The starting design is a nanobody (VHH) that sits across strands and loops of its target, a lipocalin-like domain-containing protein from Synechococcales.

Starting binder: QLQLVESGGGLVQAGGSLRLSCTASGSTSLMGWFRQGPGKEREFVAVIDFDANKIYYVDSVKGRFTISRDNAKNTLYLQMNSLKSEDTAVYYCAAQSPYDEMRMYWGKGTRVTVSS

Target: MGLSWLKPSAALLLSTALMGAGFPQPDAKRMVGTWVLTDNDNVPFNLILRSDGSSLTVIGKRHPDLGKPQRMTRNQLLETGSWQRWGNGIRSTYPDGWTDTIQIGPAGPVQWSWKPGSSLNGAPSNHGKAVQLNSLEMGWVGAYKLAPTQKEKTAYLAVLTSNGLAFNNIDQVADGSWSLRTNGSVLIKWTSGWRSLLQRPSTGIPSPGQRFAVQHWRPGVSLDAPASANRSGQRL

Co-folded model of the target and the binder:
Amino acid sequence: MGLSWLKPSAALLLSTALMGAGFPQPDAKRMVGTWVLTDNDNVPFNLILRSDGSSLTVIGKRHPDLGKPQRMTRNQLLETGSWQRWGNGIRSTYPDGWTDTIQIGPAGPVQWSWKPGSSLNGAPSNHGKAVQLNSLEMGWVGAYKLAPTQKEKTAYLAVLTSNGLAFNNIDQVADGSWSLRTNGSVLIKWTSGWRSLLQRPSTGIPSPGQRFAVQHWRPGVSLDAPASANRSGQRL
Amino acid sequence: QLQLVESGGGLVQAGGSLRLSCTASGSTSLMGWFRQGPGKEREFVAVIDFDANKIYYVDSVKGRFTISRDNAKNTLYLQMNSLKSEDTAVYYCAAQSPYDEMRMYWGKGTRVTVSS
């Protein structure tokens, strides 16, 4: 684990976990990966920075009811954007006008975010810690599109967060938890009682655009029983 | 859109009984009861799967709760016996239409309080 975020007092003199190399330099390539960002209320969300310059957030600070059963919209689940070097870090921008930044501070990386219409020279709308994940099991953190079936004609989205939460935009009670199976597949236990298994492809954790098999079980049905439904998933 | 209306909640002493009802506005392939206790997540209680013709219960209520249906009235029941303080929750009826797999419809809930 990297260095935890500390108050900026004498504690700002603490070195990183890797003696002088604990936090990335503002090299763009080193910023690629999955980040945990926290907001003013210490609520986490994920920002994924990709080597092609694209970015993805899941469960952003724009959605203060995170982790509660509720109907979710697409914009509450995820945003896609682009990122580039900016100052001492990076800037990620989105079509809705939000800006997220990761900046290297004295006590390690921090995030500053601005709502649409805000001046980046002014105070941020939101700020907190930024921690880059280096855990292999966190490779599934992200967003997925689930295809329609013969019975259910509606495609929908699902997201997995670094704090073990899952959300979808098809159910009124749209939340759940996720964990890894021993074979590296993801099991989601939805609050609705449904369970979903995101099957790990033989090529590894899905890359953006890659399709994979998804199985679902109705409330009460044993996971040892035949799946109640099957879908194709695609990583966004 | 499938509409669900619950009734039958109330205050009951530990060891007592209560019967919940839920009426659906249309056809269902599955109906069930879920609950959310104070400071807890909503959890599965009991389900009738009409496609599989099977009934499922969470372990903590087996032998105490009985789920049943009156097909003529399109009404789901939950008979709750031997109630415990940990059964205190808002109880929600949930259902699935024959044309959905993941989409569920939910009632507004009915409160059950079990006093010691």
């Amino acid at each position: 684990m990297g260095l935890s975020w500390l108050k900026p007092s004498a504690a700002l003199l603490l070195s990183t976990a890797l003696m002088g190399a604990g936090f990335p330099q503002p090299d763009a390539k080193r910023m690629v990966g999955t980040w945990v960002l926290t907001d003013n209320d210490n609520v986490p969300f994920n920002l994924i920075l990709r080597s092609d310059g694209s970015s993805l957030t899941v469960i952003g600070k724009r959605h203060p009811d995170l982790g509660k059963p509720q109907r979710m919209t697409r914009n509450q689940l995820l945003e896609t954007g682009s990122w580039q070097r900016w100052g001492n870090g990076i800037r990620s921008t989105y079509p809705d006008g939000w800006t997220d930044t990761i900046q290297i501070g004295p006590a390690g990386p921090v995030q500053w975010s601005w709502k649409p219409g805000s001046s980046l020279n002014g105070a941020p709308s939101n700020h907190g810690k930024a921690v880059q994940l280096n855990s292999l099991e966190m490779g599934w953190v992200g967003a997925y599109k689930l295809a329609p079936t013969q019975k259910e004609k509606t495609a929908y989205l699902a997201v997995l967060t670094s704090n073990g939460l899952a959300f979808n935009n098809i159910d009124q009670v749209a939340d759940g938890s996720w964990s890894l199976r021993t074979n590296g597949s993801v099991l989601i236990k939805w609050t609705s009682g449904w369970r979903s298994l995101l099957q790990r492809p033989s090529t590894g954790i899905p890359s953006p655009g890659q399709r994979f098999a998804v199985q679902h079980w109705r409330p009460g049905v044993s996971l040892d029983a035949p799946a109640s439904a099957n879908r194709s998933g695609q990583r966004l | 859109q499938l509409q669900l209306v619950e009734s039958g909640g109330g205050l009951v002493q530990a060891g007592g009984s209560l019967r919940l009802s839920c009426t659906a506005s249309g056809s269902t392939s599955l109906m069930g009861w879920f609950r959310q206790g104070p400071g807890k997540e909503r959890e599965f209680v009991a389900v009738i799967d009409f496609d599989a013709n099977k009934i499922y219960y969470v372990d903590s209520v087996k032998g105490r709760f009985t789920i049943s249906r009156d097909n003529a009235k399109n009404t789901l029941y939950l008979q709750m016996n031997s109630l415990k303080s940990e059964d205190t929750a808002v109880y929600y009826c949930a259902a699935q239409s024959p044309y959905d797999e993941m989409r569920m419809y939910w009632g507004k809930g009915t409160r059950v309080t079990v006093s010691s």

All structures and binding effects here are predictions, not experimental findings. Numbering is sequential along each chain and follows no antibody scheme.

Binder Ser29, Leu30, Asp49, Asp51 and Gln96 gather around target Arg218, while binder Phe34, Phe44 and Tyr56 cover target Pro219 to Val221. Binder Met102 lies among aromatic residues, and binder Trp106 rests along target Asp171 to Val173. Each trial alters the template, meaning the best design so far.

## Trial 1

Problem: How does p.Tyr99Trp alter the way the binder recognises the target?

Solution: Predicted recognition is essentially unchanged, so the template stays. Either ring only grazes target Lys151 and Glu152, which probably leaves the larger one little to gain.

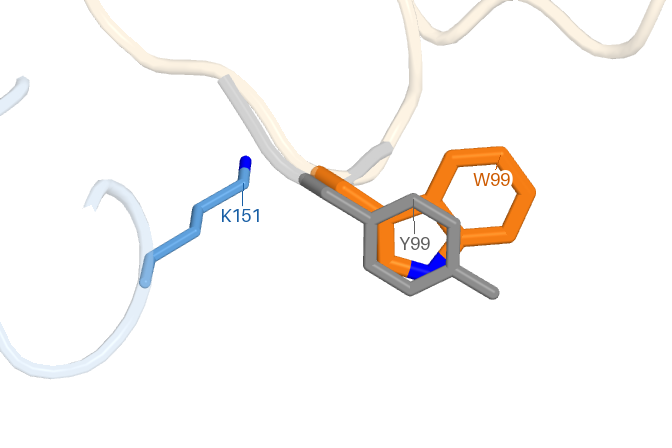
The p.Tyr99Trp swap, with the old side chain in gray, the new one in orange and target Lys151 in blue. Each close-up shows one of several predicted models, with close polar atoms joined by dashes; the text follows the consensus of the predictions, so the two can differ.

## Trial 2

Problem: Does p.Tyr56Asp make the association less stable?

Solution: Yes, the modelled association is far less stable, and Tyr56 stays. Its ring lies against target Gly220 and Val221, whereas the variant cannot be placed reliably. A short, charged aspartate is probably poor cover for this nonpolar patch.

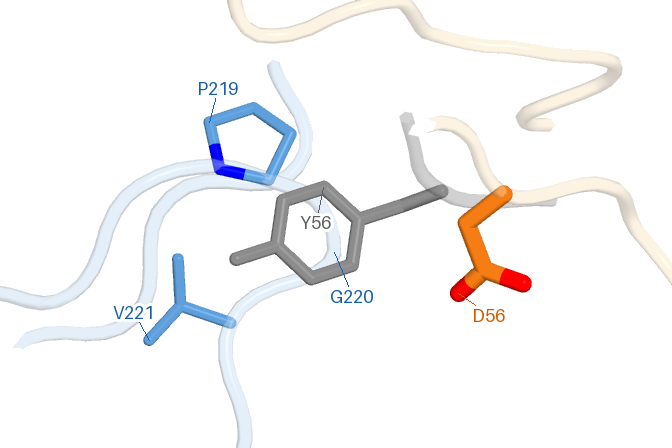
The p.Tyr56Asp swap beside target Pro219, Gly220 and Val221.

## Trial 3

Problem: Does p.Gln96Tyr impair binding?

Solution: Yes, predicted binding is severely impaired, and the swap is dropped. Binder Gln96 touches target Trp194 and hydrogen-bonds to target Arg218. The variant has no dependable pose, so crowding by the ring is only a possible explanation.

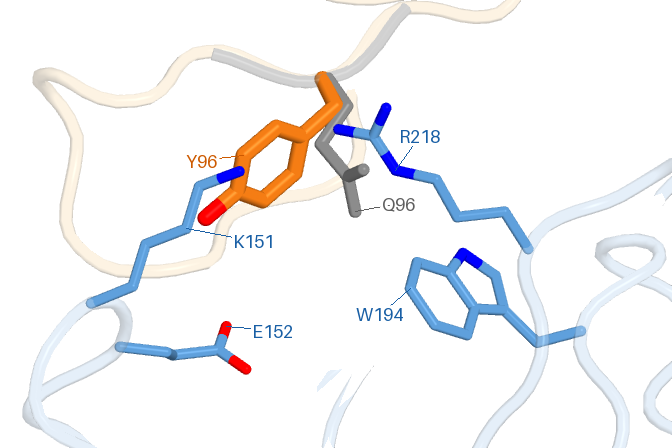
The p.Gln96Tyr variant laid onto the template's pose, with target Lys151, Glu152, Trp194 and Arg218.

## Trial 4

Problem: Does the p.Ser29His variant retain less affinity than the template?

Solution: Yes, it is predicted to retain far less, so Ser29 stays. The serine hydrogen-bonds to target Arg218, while the variant's placement is uncertain. Histidine may be too bulky for this spot.

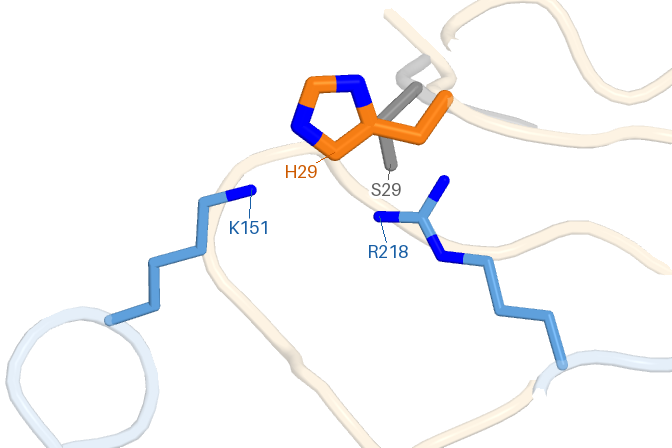
The p.Ser29His swap with target Lys151 and Arg218.

## Trial 5

Problem: What happens to binding when the binder carries p.Met104Trp?

Solution: Binding is expected to deteriorate sharply, and Met104 stays. The methionine fits against target Asp171 and Trp194, but no convincing arrangement emerges with tryptophan. A flexible chain may settle where a rigid double ring cannot.

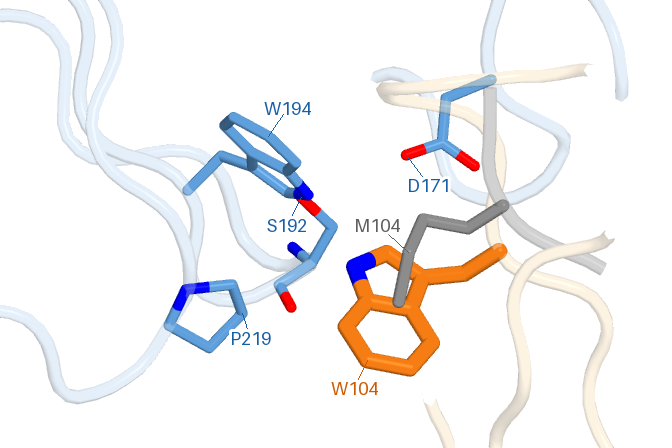
The p.Met104Trp swap among target Asp171, Ser192, Trp194 and Pro219.

## Trial 6

Problem: Would a variant with p.Asp100Trp and p.Met102Lys be preferred over the template?

Solution: No, the template is predicted to bind far better and is retained. Binder Asp100 lies near the like-charged target Glu152. Binder Met102 has a backbone hydrogen bond with that glutamate and nestles among target Tyr156, Ile170, Trp190, Trp194 and His216. Burying a lysine's charge there could be costly, but the variant lacks a trustworthy pose and neither swap is tested alone.

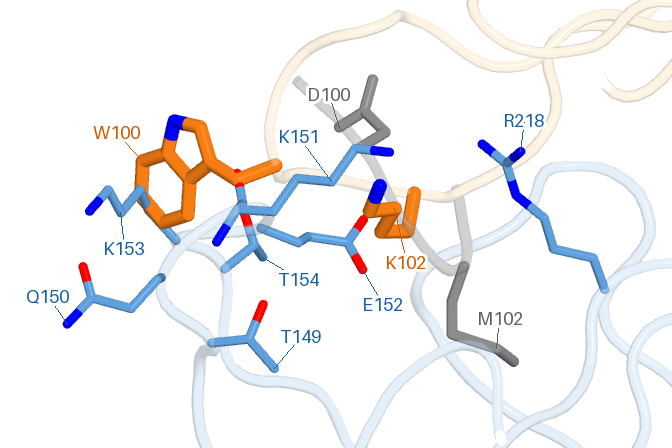
The p.Asp100Trp and p.Met102Lys variant laid onto the template's pose, with target Thr149 to Thr154 and Arg218.

## Trial 7

Problem: How does p.Gln96His alter recognition of the target?

Solution: Predicted recognition worsens, and the template stands. Histidine keeps the contact with target Trp194 but loses the hydrogen bond to target Arg218. Among other shifts, binder Asp49 stops packing against that arginine and binder Asp51 loses its salt bridge to target Lys151. Gains elsewhere, including a salt bridge from binder Arg103 to target Glu152, apparently fail to compensate.

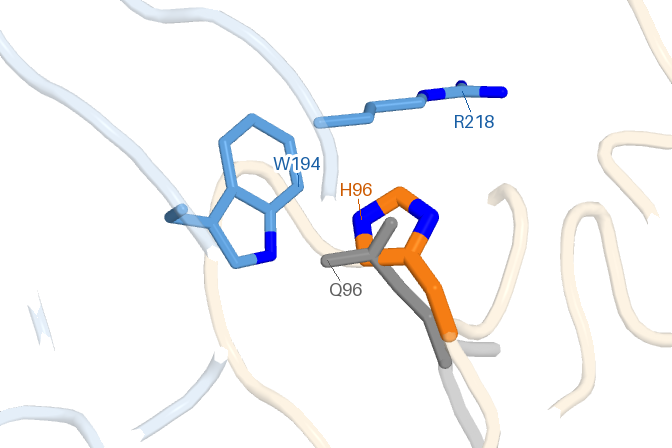
The p.Gln96His swap with target Trp194 and Arg218.

## Trial 8

Problem: Does p.Gln96Glu make the association less stable?

Solution: No, the modelled association becomes more stable, and this variant is now the template. Glutamate trades the contact with target Trp194 and the hydrogen bond to target Arg218 for a salt bridge with that arginine. Binder Arg103 gains bonds to target Glu152 and Thr154, while binder Met102 loses its backbone hydrogen bond. The likely advantage over tyrosine and histidine is that glutamate keeps glutamine's shape and adds a complementary charge.

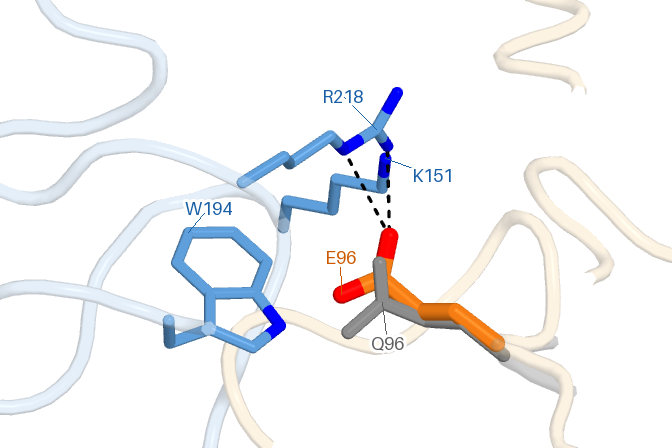
The p.Gln96Glu swap with target Lys151, Trp194 and Arg218.

## Trial 9

Problem: Does p.Tyr99Phe impair binding?

Solution: No, predicted binding stays about level, and the template is unchanged. Both rings merely brush target Lys151 and Glu152, suggesting that the tyrosine hydroxyl contributes little.

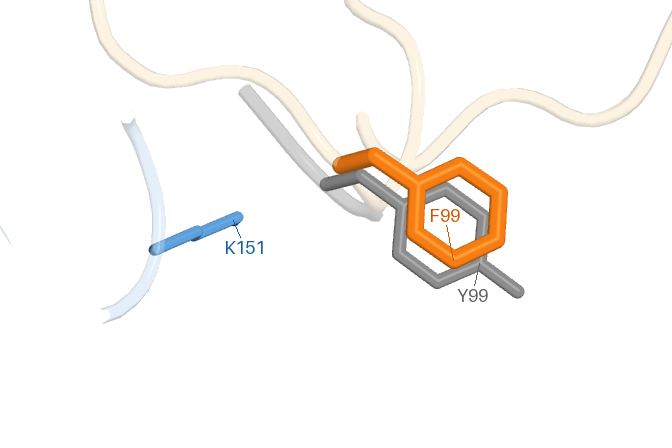
The p.Tyr99Phe swap near target Lys151.

## Trial 10

Problem: Does the p.Pro98Trp variant retain less affinity than the template?

Solution: Yes, its computed affinity is lower, so Pro98 stays. Both residues scarcely reach target Lys151, although binder Glu101 loses its packing against target Glu152. These contacts do not clearly explain the decline.

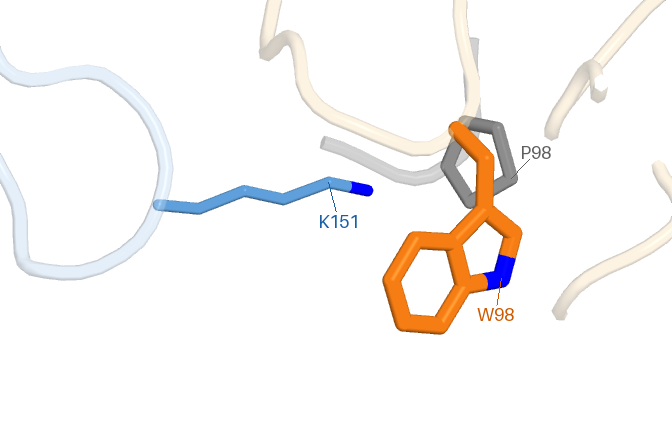
The p.Pro98Trp swap near target Lys151.

## Trial 11

Problem: What happens to binding when the binder carries p.Tyr99Ile and p.Asp100Glu?

Solution: Binding is expected to improve, and both swaps enter the template. Binder Ile99 skims target Lys151 but, unlike tyrosine, misses target Glu152. Binder Glu100 remains near that like charge, and binder Glu101 stops packing against it. The contacts offer no clear reason for the gain, and neither swap can be credited alone.

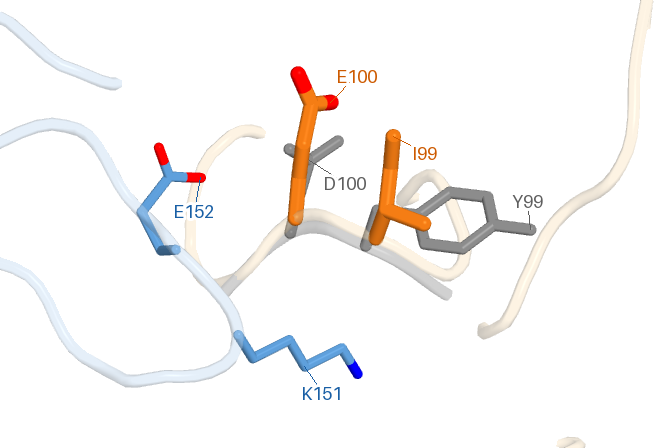
The p.Tyr99Ile and p.Asp100Glu swaps with target Lys151 and Glu152.

## Trial 12

Problem: Would the p.Met102Gln variant be preferred over the template?

Solution: Yes, it is predicted to bind better and becomes the template. Before the swap, Met102 rests against target Trp194 and His216. Glutamine keeps both contacts, adds packing against target Tyr156, and hydrogen-bonds to target Tyr156, His216 and Arg231. Nearby, binder Glu101 gains contact with target Trp194 and exchanges its salt bridge to target Arg231 for a backbone hydrogen bond. A neutral amide of similar length plausibly satisfies polar groups in the pocket that methionine cannot.

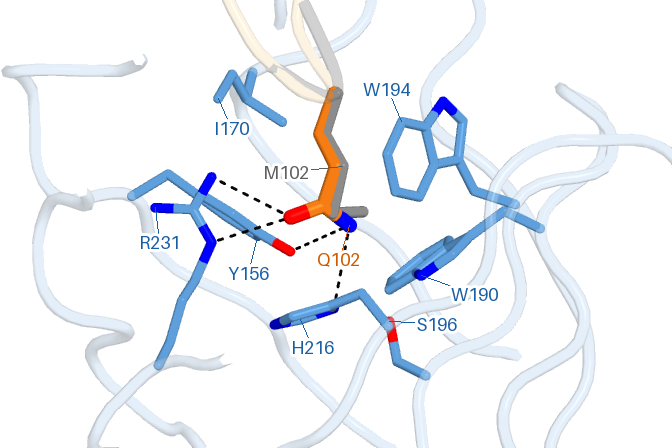
The p.Met102Gln swap among target Tyr156, Ile170, Trp190, Trp194, Ser196, His216 and Arg231.

## Trial 13

Problem: How do p.Ser29Asp and p.Pro98Lys together alter recognition?

Solution: Predicted recognition worsens, and neither swap is kept. Binder Asp29 replaces serine's hydrogen bond with salt bridges to target Lys151 and Arg218. Binder Lys98, like proline, hardly meets target Lys151, and binder Glu101 loses contact with target Trp194. Another acid may crowd those already around the arginine, but this trial cannot separate the swaps.

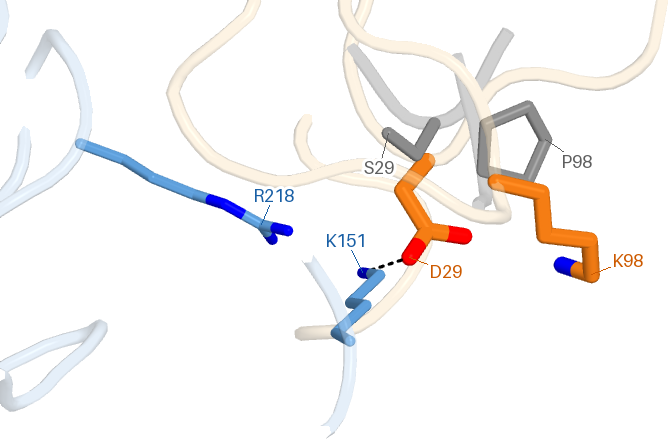
The p.Ser29Asp and p.Pro98Lys swaps with target Lys151 and Arg218.

## Trial 14

Problem: Does p.Asp49Gln make the association less stable?

Solution: No, computed stability is about the same, and Asp49 stays. Glutamine still lies against target Arg218 but forms no salt bridge, and binder Ser29 loses its hydrogen bond there. Binder Asp51 and Glu96 may already supply enough countercharge.

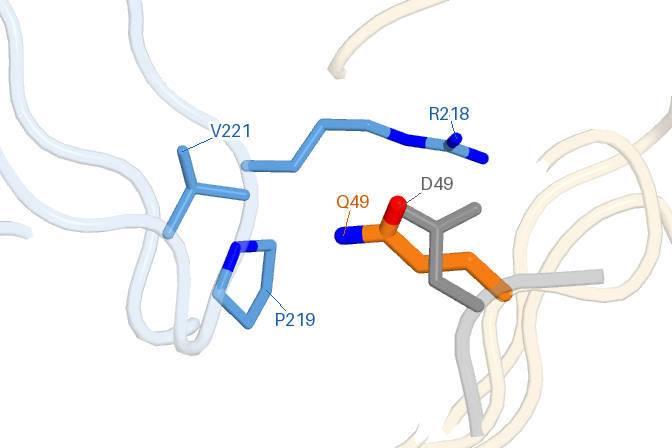
The p.Asp49Gln swap with target Arg218, Pro219 and Val221.

## Trial 15

Problem: Does p.Pro98Lys alone impair binding?

Solution: No, predicted binding is much the same, and the template stays. Contact with target Lys151 remains marginal, and binder Glu101 again leaves target Trp194. The decline in trial 13 therefore points to p.Ser29Asp, alone or in combination, despite its salt bridges.

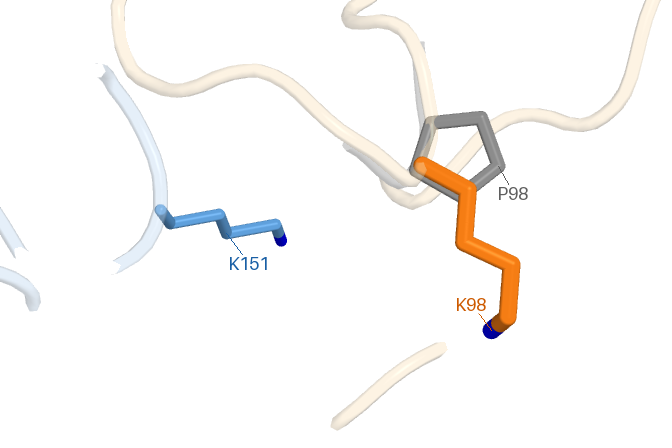
The p.Pro98Lys swap near target Lys151.

## The resulting design

The best design carries p.Gln96Glu, p.Tyr99Ile, p.Asp100Glu and p.Met102Gln. It is predicted to bind far better than the starting design, with moderate confidence in the modelled interface.

Final binder: QLQLVESGGGLVQAGGSLRLSCTASGSTSLMGWFRQGPGKEREFVAVIDFDANKIYYVDSVKGRFTISRDNAKNTLYLQMNSLKSEDTAVYYCAAESPIEEQRMYWGKGTRVTVSS

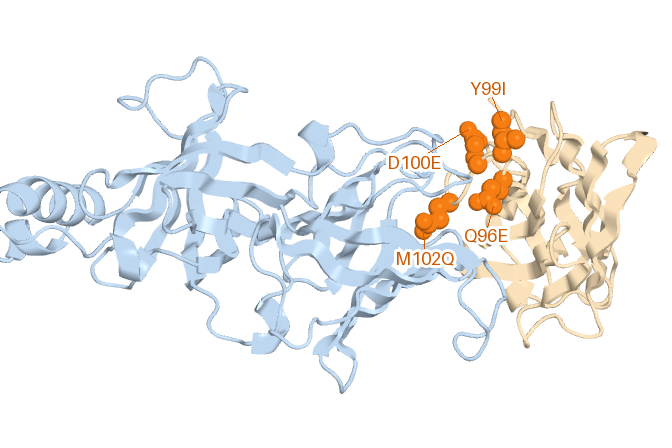
The whole final complex, with the target in pale blue, the binder in pale orange and the side chains that differ from the start as orange spheres.

The predictions favor a binder with glutamate at 96 to pair with target Arg218, and glutamine at 102 to hydrogen-bond within the pocket of target Tyr156, His216 and Arg231. They also favor keeping the binder's small Ser29, aromatic Tyr56 and flexible Met104. Binder Asp51 and Trp106 hold their contacts in both the starting and final designs, though neither is tested. At the edge, binder Ile99 and Glu100 help as a pair, while binder position 49 can do without its charge.

The swaps to avoid, by these predictions, put bulky rings at binder positions 29, 96, 98 or 104, aspartate at 56 and probably 29, or tryptophan at 100 together with lysine at 102. At the centre of the interface, this target appears to reward better-matched charge and hydrogen bonding at nearly the same side-chain size.